# Substitutions in a minibinder against a Lentzea Pleckstrin homology domain

The binder covers a largely hydrophobic surface made of a short helix, neighbouring strands and their loops, with several arginines among them. This surface belongs to a bacterial Pleckstrin homology domain-containing protein from Lentzea, and the binder is a helical minibinder of 84 residues.

Target sequence: MAKTEVHDGRLVVEFTAWERIFTWRRRLEVPLEAIKAVRREPHPFLTPHGVRIAGAEVAGVGKAGIWRGRRGRQLVAVRSGRTAVWVVTEGYGEVLVTAPDDVIAALEAVT

Starting binder: MTKEEYVAVVFAHAYVPFRRYMRERGVEPGSPEYERGFEEFVEDGREIAEKILSNPDIQPTEDDYRETLEDYIDEYLEDEAANQ

Backbone model:
Amino acid sequence: MAKTEVHDGRLVVEFTAWERIFTWRRRLEVPLEAIKAVRREPHPFLTPHGVRIAGAEVAGVGKAGIWRGRRGRQLVAVRSGRTAVWVVTEGYGEVLVTAPDDVIAALEAVT
Amino acid sequence: MTKEEYVAVVFAHAYVPFRRYMRERGVEPGSPEYERGFEEFVEDGREIAEKILSNPDIQPTEDDYRETLEDYIDEYLEDEAANQ
Repeated sequence: MAKTEVHDGRLVVEFTAWERIFTWRRRLEVPLEAIKAVRREPHPFLTPHGVRIAGAEVAGVGKAGIWRGRRGRQLVAVRSGRTAVWVVTEGYGEVLVTAPDDVIAALEAVT
Repeated sequence: MTKEEYVAVVFAHAYVPFRRYMRERGVEPGSPEYERGFEEFVEDGREIAEKILSNPDIQPTEDDYRETLEDYIDEYLEDEAANQ
């Protein structure tokens, strides 16, 4: 599972080995100032909208990759049965990642 | 189909982008960096396989299997064409 935290004024996501090959990156860093909206997603496996451009969906486990939705590209790394956070950014696209409750609360506080 | 068969196609599919990821980063098979990357890939994959095989609430459907197999075939053929 990706490690997601708020550190030094940034949302930081460290991807697992499988997530890296599907998202084409080791990590994502988004300045908190760039975050426009935050939404808690308790059932994220059903949530990515649009067309999967790249990635994988593993039944009962998770989804990782890049989707294209109405607002542009969405970076996705979610695990089934775990709460995720949906984040709209200026300049970094949309992000949908599994995250601990305290991280989600910290993100909600800046918007 | 069985859960073991589903896990097999999940791994087959994931190996294609793993190979492409290493190749496009200039990491050669047999190099120490490739070996470390492959070990991480296998370890993460083992955790995924164990979750599927040990959790009775995870029941992949024939559609799940077919879609993953189709993804594997399509991506494999695209990767082979791009590598010519």

All structures and binding effects described here are computed predictions rather than measurements. Each variant is made from the best design so far, initially the starting binder, and its substitutions are carried forward only if it improves on that design.

## R20K and I58Y

Problem: Binder R20 rests against target W24, and I58, in a binder loop, against target G60. Does R20K with I58Y weaken or strengthen the association?

Solution: It greatly weakens the predicted association, leaving no reliable model of the complex. Lysine may cover the tryptophan less well, or tyrosine may crowd the target loop; the effects cannot be separated.

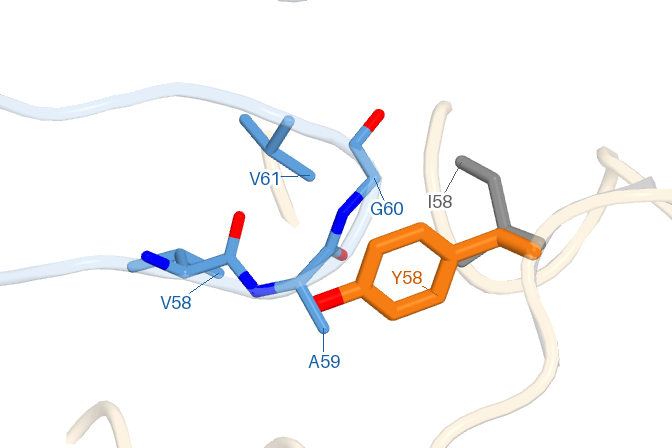
I58Y is overlaid on the earlier pose near target A59 and G60, with the old side chain gray, the new one orange and target residues blue. Here and below, any dashes link polar atoms that lie close in one sampled model; the text goes by what most predictions agree on, which may be fewer bonds.

## Y21F and D64A

Problem: Binder Y21, in helix 1, touches target R20, I21 and W24, while D64, in helix 3, touches target A59. Is the Y21F, D64A variant worse at binding than the best design so far?

Solution: Yes, it is predicted to be far worse, and its placement is uncertain. Losing either the hydroxyl or the carboxylate could be responsible.

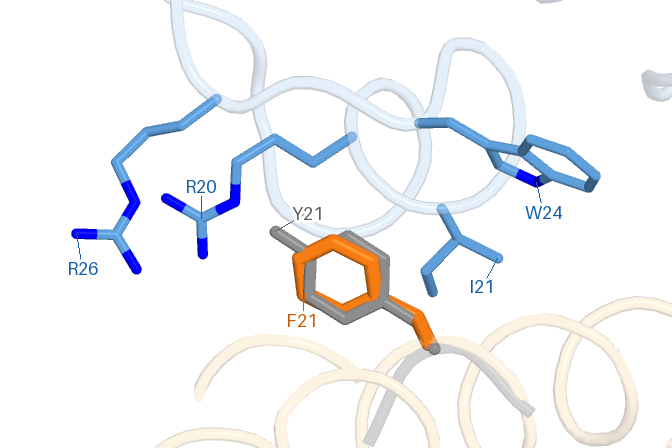
Y21F is shown with target R20, I21 and W24.

## Y21F

Problem: Can Y21F alone, changing the ring that meets target R20, I21 and W24, out-bind the starting design?

Solution: No, it roughly ties in the prediction, so Y21 stays. Phenylalanine keeps the same contacts, suggesting that the hydroxyl is dispensable. This points to D64A, alone or in combination, as the source of the preceding loss.

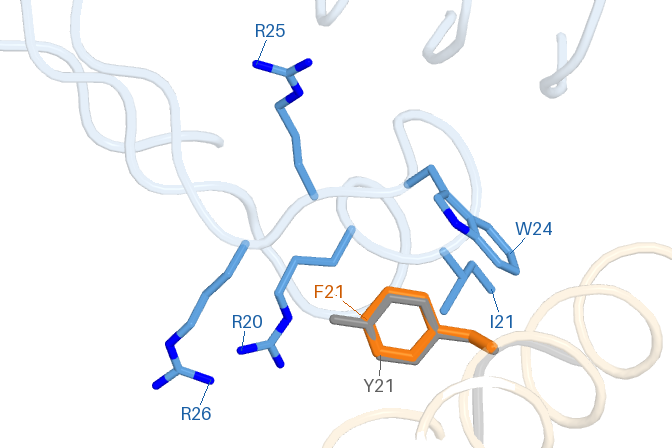
Y21F appears beside target R20, I21, W24 and R25.

## I48V

Problem: Binder I48, in helix 2, lies against target W18 and V61. How does I48V compare with the best design so far?

Solution: It probably underperforms by a wide margin, and no dependable bound arrangement emerges. Valine is only one carbon smaller, so this hydrophobic contact seems to need a close fit.

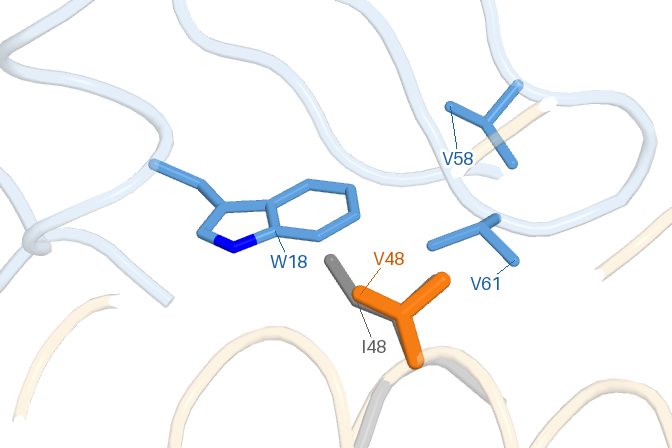
I48V is shown with target W18, V58 and V61.

## D44N

Problem: Binder D44, in helix 2, touches target W18 and hydrogen-bonds to target T16 and the backbone of A17 and W18. Does D44N weaken or strengthen binding?

Solution: It sharply weakens predicted binding, with no trustworthy pose. Asparagine has a similar size but no charge. Backbone NH groups at the start of a helix suit a carboxylate, so the charge probably matters here.

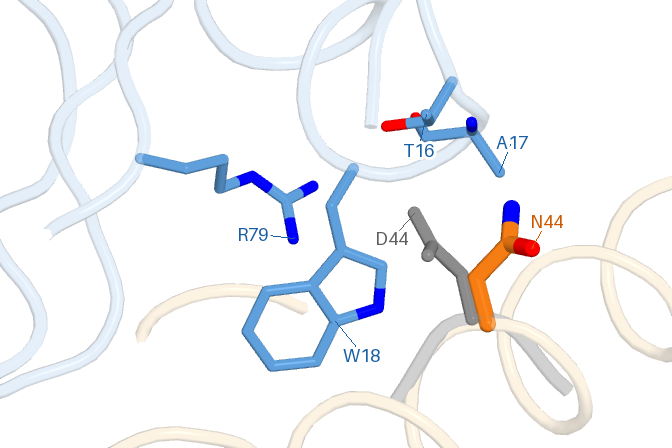
D44N is superimposed on the earlier pose beside target T16, A17 and W18.

## F11R

Problem: Binder F11, in helix 1, contacts target W18. Is F11R worse at binding than the starting design?

Solution: Yes, it is computed to be much worse, and its contacts are unresolved. A flexible, charged arginine is probably a poor replacement for a ring in the hydrophobic surroundings of that tryptophan.

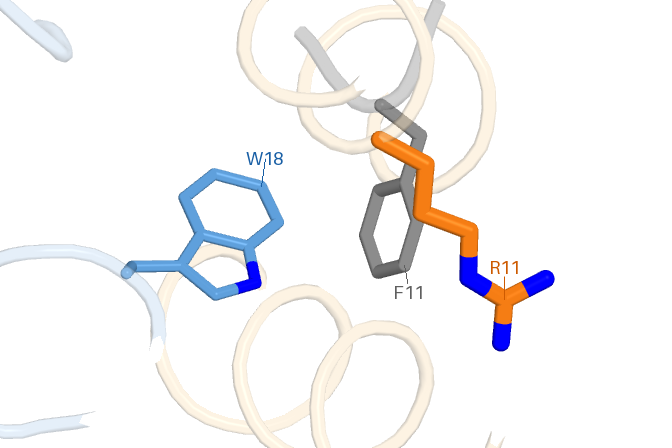
F11R is laid over the earlier pose next to target W18.

## F18G and D44Y

Problem: Binder F18, in helix 1, touches target I21, and binder D44 bonds to the start of the target helix. Can F18G with D44Y out-bind the best design so far?

Solution: No, the prediction falls far short and offers no credible complex. Glycine removes a hydrophobic side chain and may loosen the helix, while tyrosine removes the charge. Either could suffice.

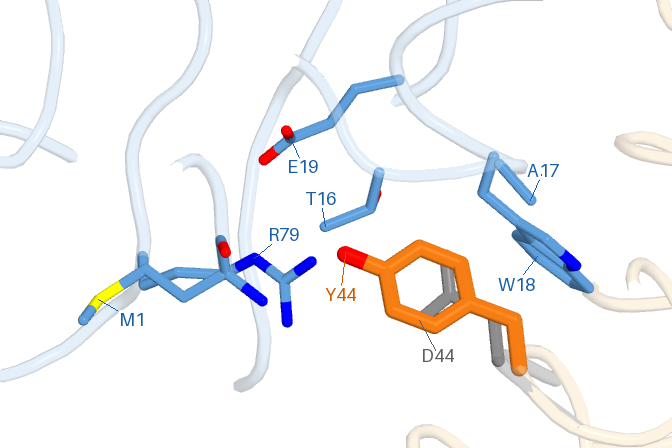
D44Y is placed on the earlier pose near target T16, W18 and R79.

## E40V

Problem: Binder E40, in helix 2, forms a salt bridge with target R20. How does E40V affect the design?

Solution: It is expected to underperform badly, and its position on the target is uncertain. Valine cannot pair with arginine and is less favorable in helices, both plausible costs.

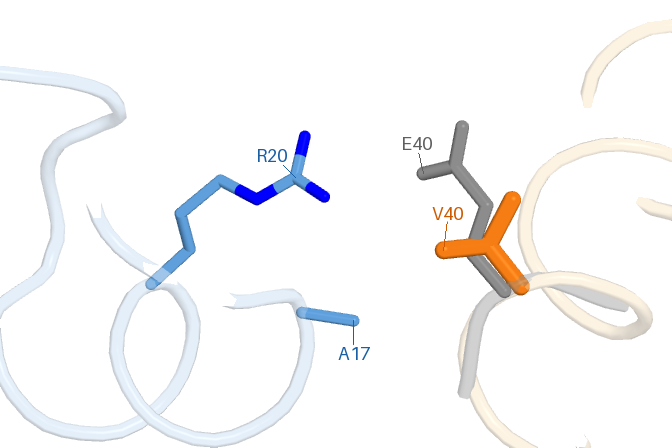
E40V is overlaid on the earlier pose with target A17 and R20.

## D44H

Problem: Binder D44 hydrogen-bonds to target T16, A17 and W18. Does D44H weaken or strengthen the association?

Solution: It weakens the modelled association severely, leaving no clear binding mode. Histidine can form hydrogen bonds, but apparently cannot stand in for a negatively charged group.

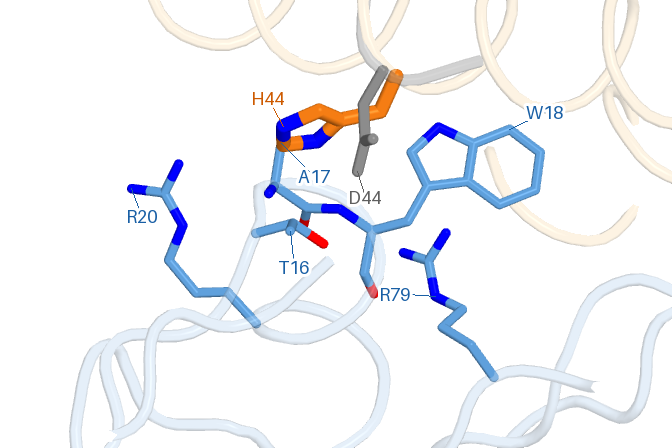
D44H is set on the earlier pose among target T16, A17 and W18.

## Y21L and E75Y

Problem: Binder Y21 meets target R20, I21 and W24, while E75, in helix 3, only grazes target G55. Is Y21L with E75Y worse at binding than the best design so far?

Solution: Yes, it is predicted to be far worse. Leucine retains only target I21. The new tyrosine touches target F22 and hydrogen-bonds to the G55 backbone. Binder A14 also gains target F22, but binder H13 and R20 lose target A56 and W24, respectively. The gains may not repay the lost coverage of W24, though neither substitution is tested alone.

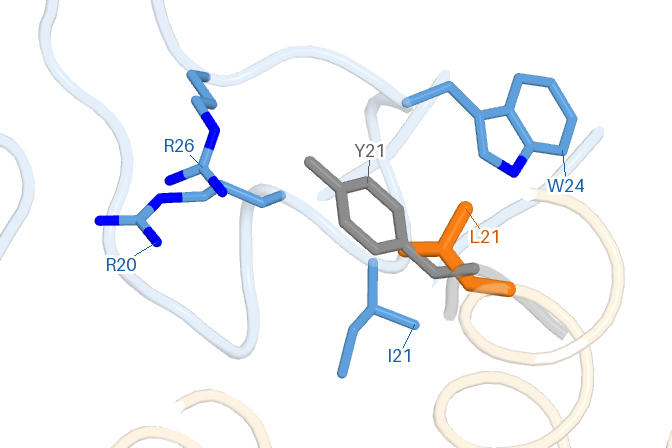
Y21L is shown with target R20, I21 and W24.

## D44L and E75I

Problem: Binder D44 bonds to target T16, A17 and W18, and binder E75 brushes target G55. Can D44L with E75I out-bind the starting design?

Solution: No, its computed binding falls far short, without a reliable pose. Leucine's side chain cannot accept hydrogen bonds, which fits the earlier losses at position 44, although E75I may contribute.

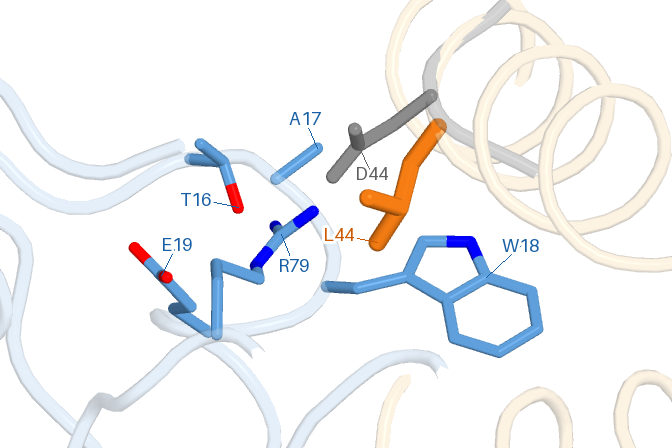
D44L is superimposed on the earlier pose near target T16, A17 and W18.

## D44E

Problem: Binder D44 touches target W18 and bonds to target T16 and the adjoining backbone. How does D44E compare with the best design so far?

Solution: It probably outperforms that design, and it is carried forward. Glutamate preserves those contacts, settles against target T16 and adds a salt bridge with target R79. Its extra methylene seems to let the same charge serve both the helix end and the arginine.

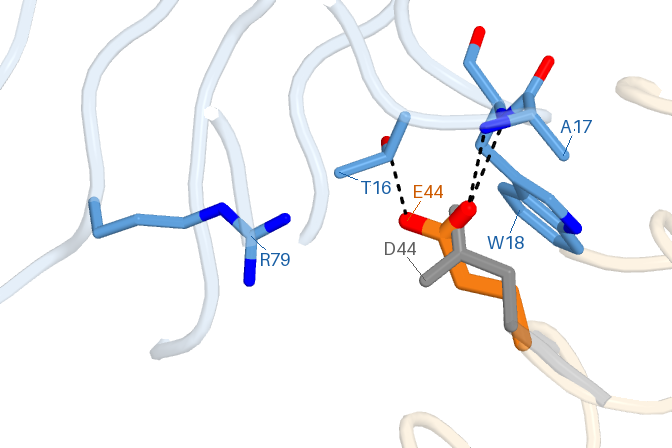
D44E is shown with target T16, A17, W18 and R79.

## A14S and E44D

Problem: Binder A14, in helix 1, touches target W18, while binder E44 engages target T16, A17, W18 and R79. Does A14S with E44D weaken or strengthen binding?

Solution: It greatly weakens predicted binding, so A14 and E44 stay. Serine hydrogen-bonds to target W18, but binder V10 and F11 lose contact with that residue, and binder F41 loses its backbone hydrogen bond to it. Aspartate gives up the salt bridge. Undoing D44E probably explains part of the loss, and serine may also disturb the tryptophan's seating.

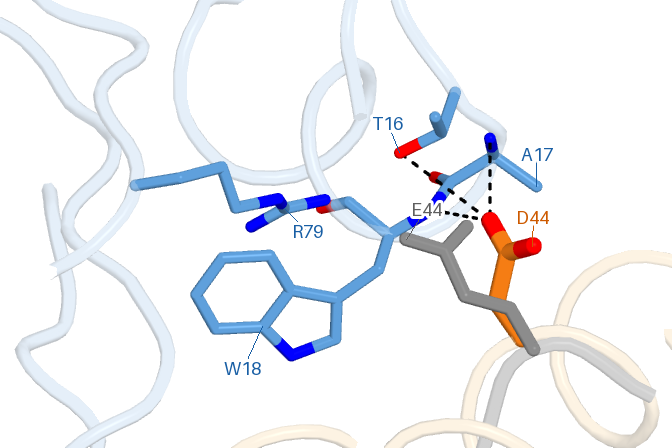
E44D appears beside target T16, A17, W18 and R79.

## F41Y and G45V

Problem: In binder helix 2, F41 touches target W18 and I21 and bonds to W18 through its backbone, while G45 scarcely reaches W18. Is F41Y with G45V worse at binding than the D44E design?

Solution: Yes, it is modelled as far worse, with no convincing placement. Both substitutions add bulk near the tryptophan, and either might crowd it.

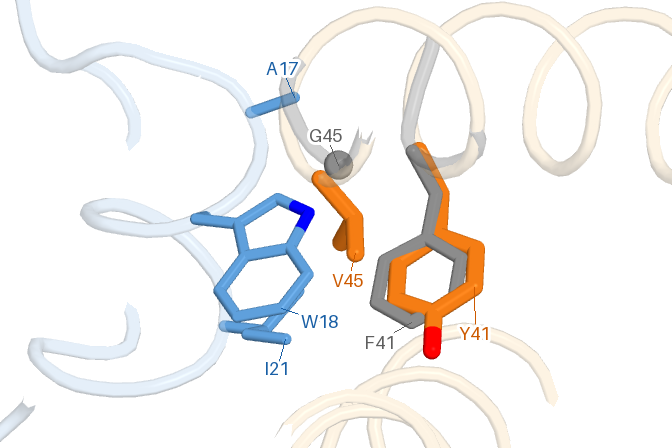
F41Y and G45V are overlaid on the earlier pose with target A17, W18 and I21.

## E40Q and I48Y

Problem: Binder E40 pairs with target R20, and binder I48 contacts target W18 and V61. Can E40Q with I48Y out-bind the best design so far?

Solution: No, it is predicted to fall far short, and its interface is unresolved. Glutamine lacks the charge for a salt bridge, and tyrosine may overfill a space suited to isoleucine. Their shares are unknown.

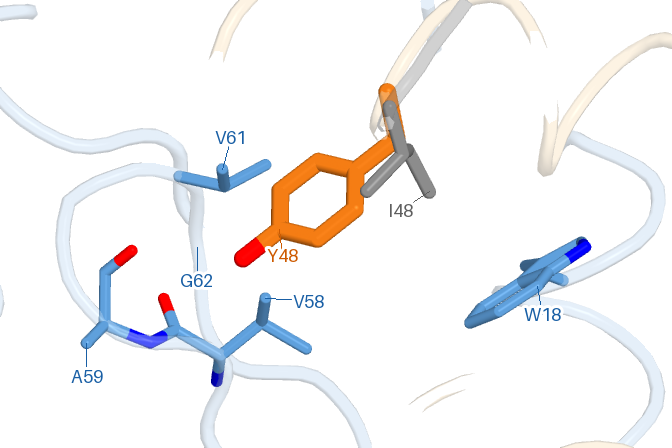
I48Y is placed on the earlier pose near target W18, V58 and V61.

## F41Y and E44F

Problem: Binder F41 lies against target W18 and I21, and binder E44 links the target helix with target R79. How does F41Y with E44F affect the design?

Solution: It probably underperforms heavily, and no dependable complex emerges. Phenylalanine cannot make glutamate's polar interactions, a likely cost, while the effect of F41Y remains unclear.

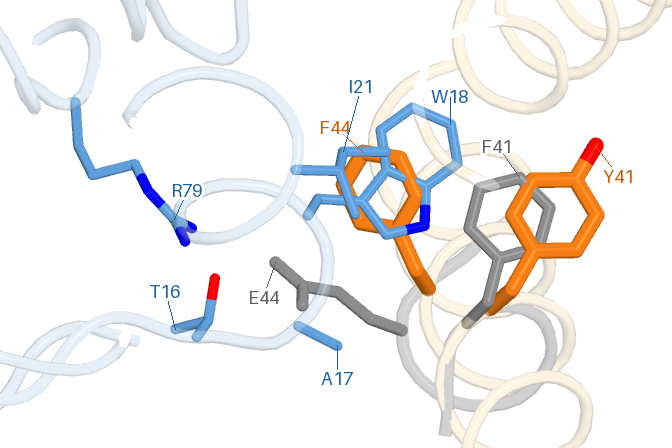
E44F and F41Y are laid over the earlier pose beside target T16, W18, I21 and R79.

## P17N and Y21F

Problem: In binder helix 1, P17 touches target I21 and F22, and Y21 touches target R20, I21 and W24. Does P17N with Y21F weaken or strengthen the association?

Solution: It strengthens the predicted association, and both substitutions join D44E in the best design so far. Both positions keep their partners, and binder P60 gains contact with target A59. These contacts do not clearly explain the improvement. Y21F is about neutral in the starting design, so replacing proline may help by relaxing the helix, but P17N is not tested alone.

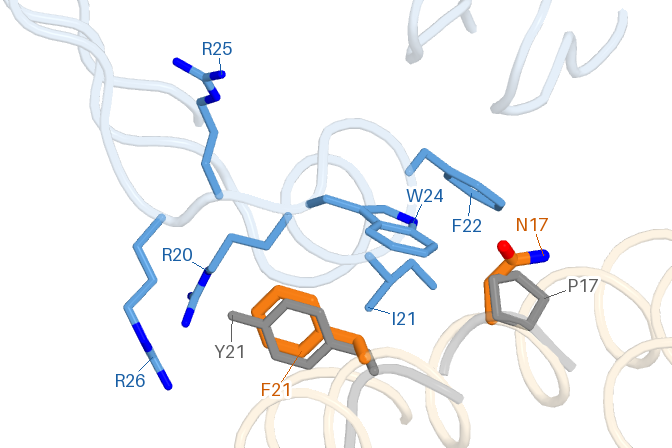
Y21F and P17N are shown with target R20, I21, F22 and W24.

## F21E and I52L

Problem: Binder F21 contacts target R20, I21 and W24, and I52, in binder helix 2, contacts target V61. Is F21E with I52L worse at binding than the best design so far?

Solution: Yes, it is computed to be far worse and cannot be placed reliably, so neither substitution is kept. Glutamate probably suits the hydrophobic patch poorly despite the nearby arginine, and leucine's different branching may also matter.

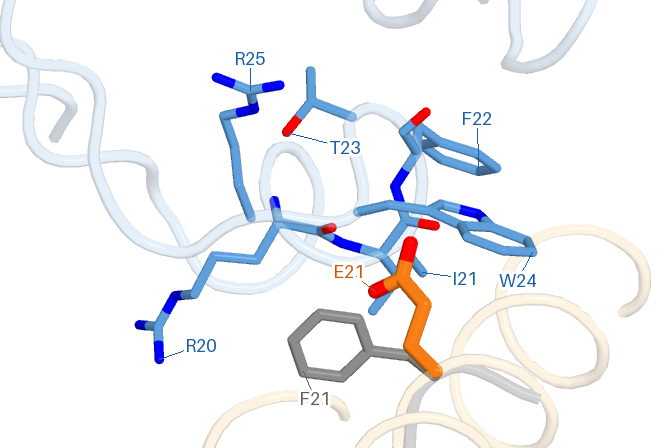
F21E is superimposed on the earlier pose near target R20, I21 and W24.

## The design with P17N, Y21F and D44E

The overall best design carries these three substitutions and is predicted to bind far better than the start.

Final binder: MTKEEYVAVVFAHAYVNFRRFMRERGVEPGSPEYERGFEEFVEEGREIAEKILSNPDIQPTEDDYRETLEDYIDEYLEDEAANQ

Its confidently modelled interface also includes a hydrogen bond from binder R25 to the backbone of target W24, and a salt bridge between binder E33 and target R26.

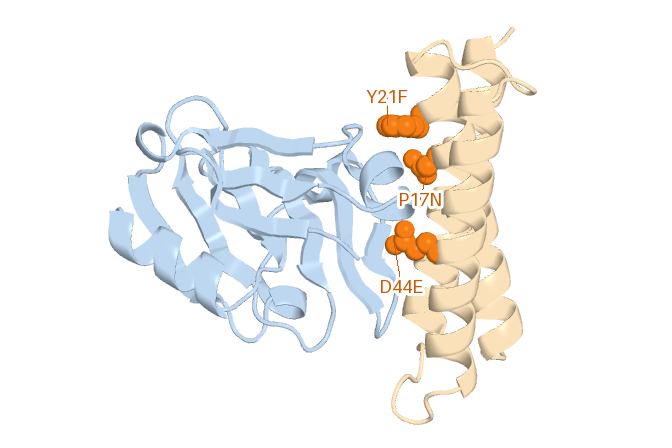
The final complex shows the target in pale blue and the binder in pale orange, with the side chains changed by P17N, Y21F and D44E as orange spheres.

## What does this target want from a binder?

The predictions favor a snug hydrophobic enclosure for target W18, formed by binder V10, F11, A14, F41 and I48. Arginine at 11 or valine at 48 is enough to damage predicted binding, and paired substitutions that add bulk or polarity here also fare poorly.

They also favor acidic side chains at binder positions 40 and 44. E40 pairs with target R20, while position 44 caps the target helix, preferably with a glutamate that also reaches target R79. Every variant lacking either charge does far worse, so neutral replacements are best avoided.

At binder position 21, the models favor an aromatic ring against target I21 and W24, with or without a hydroxyl. Asparagine at 17 does well alongside phenylalanine at 21, and binder D64 appears worth keeping beside target A59. New contacts are no guarantee of progress: the predictions favor those that leave the packing around target W18 and W24 intact.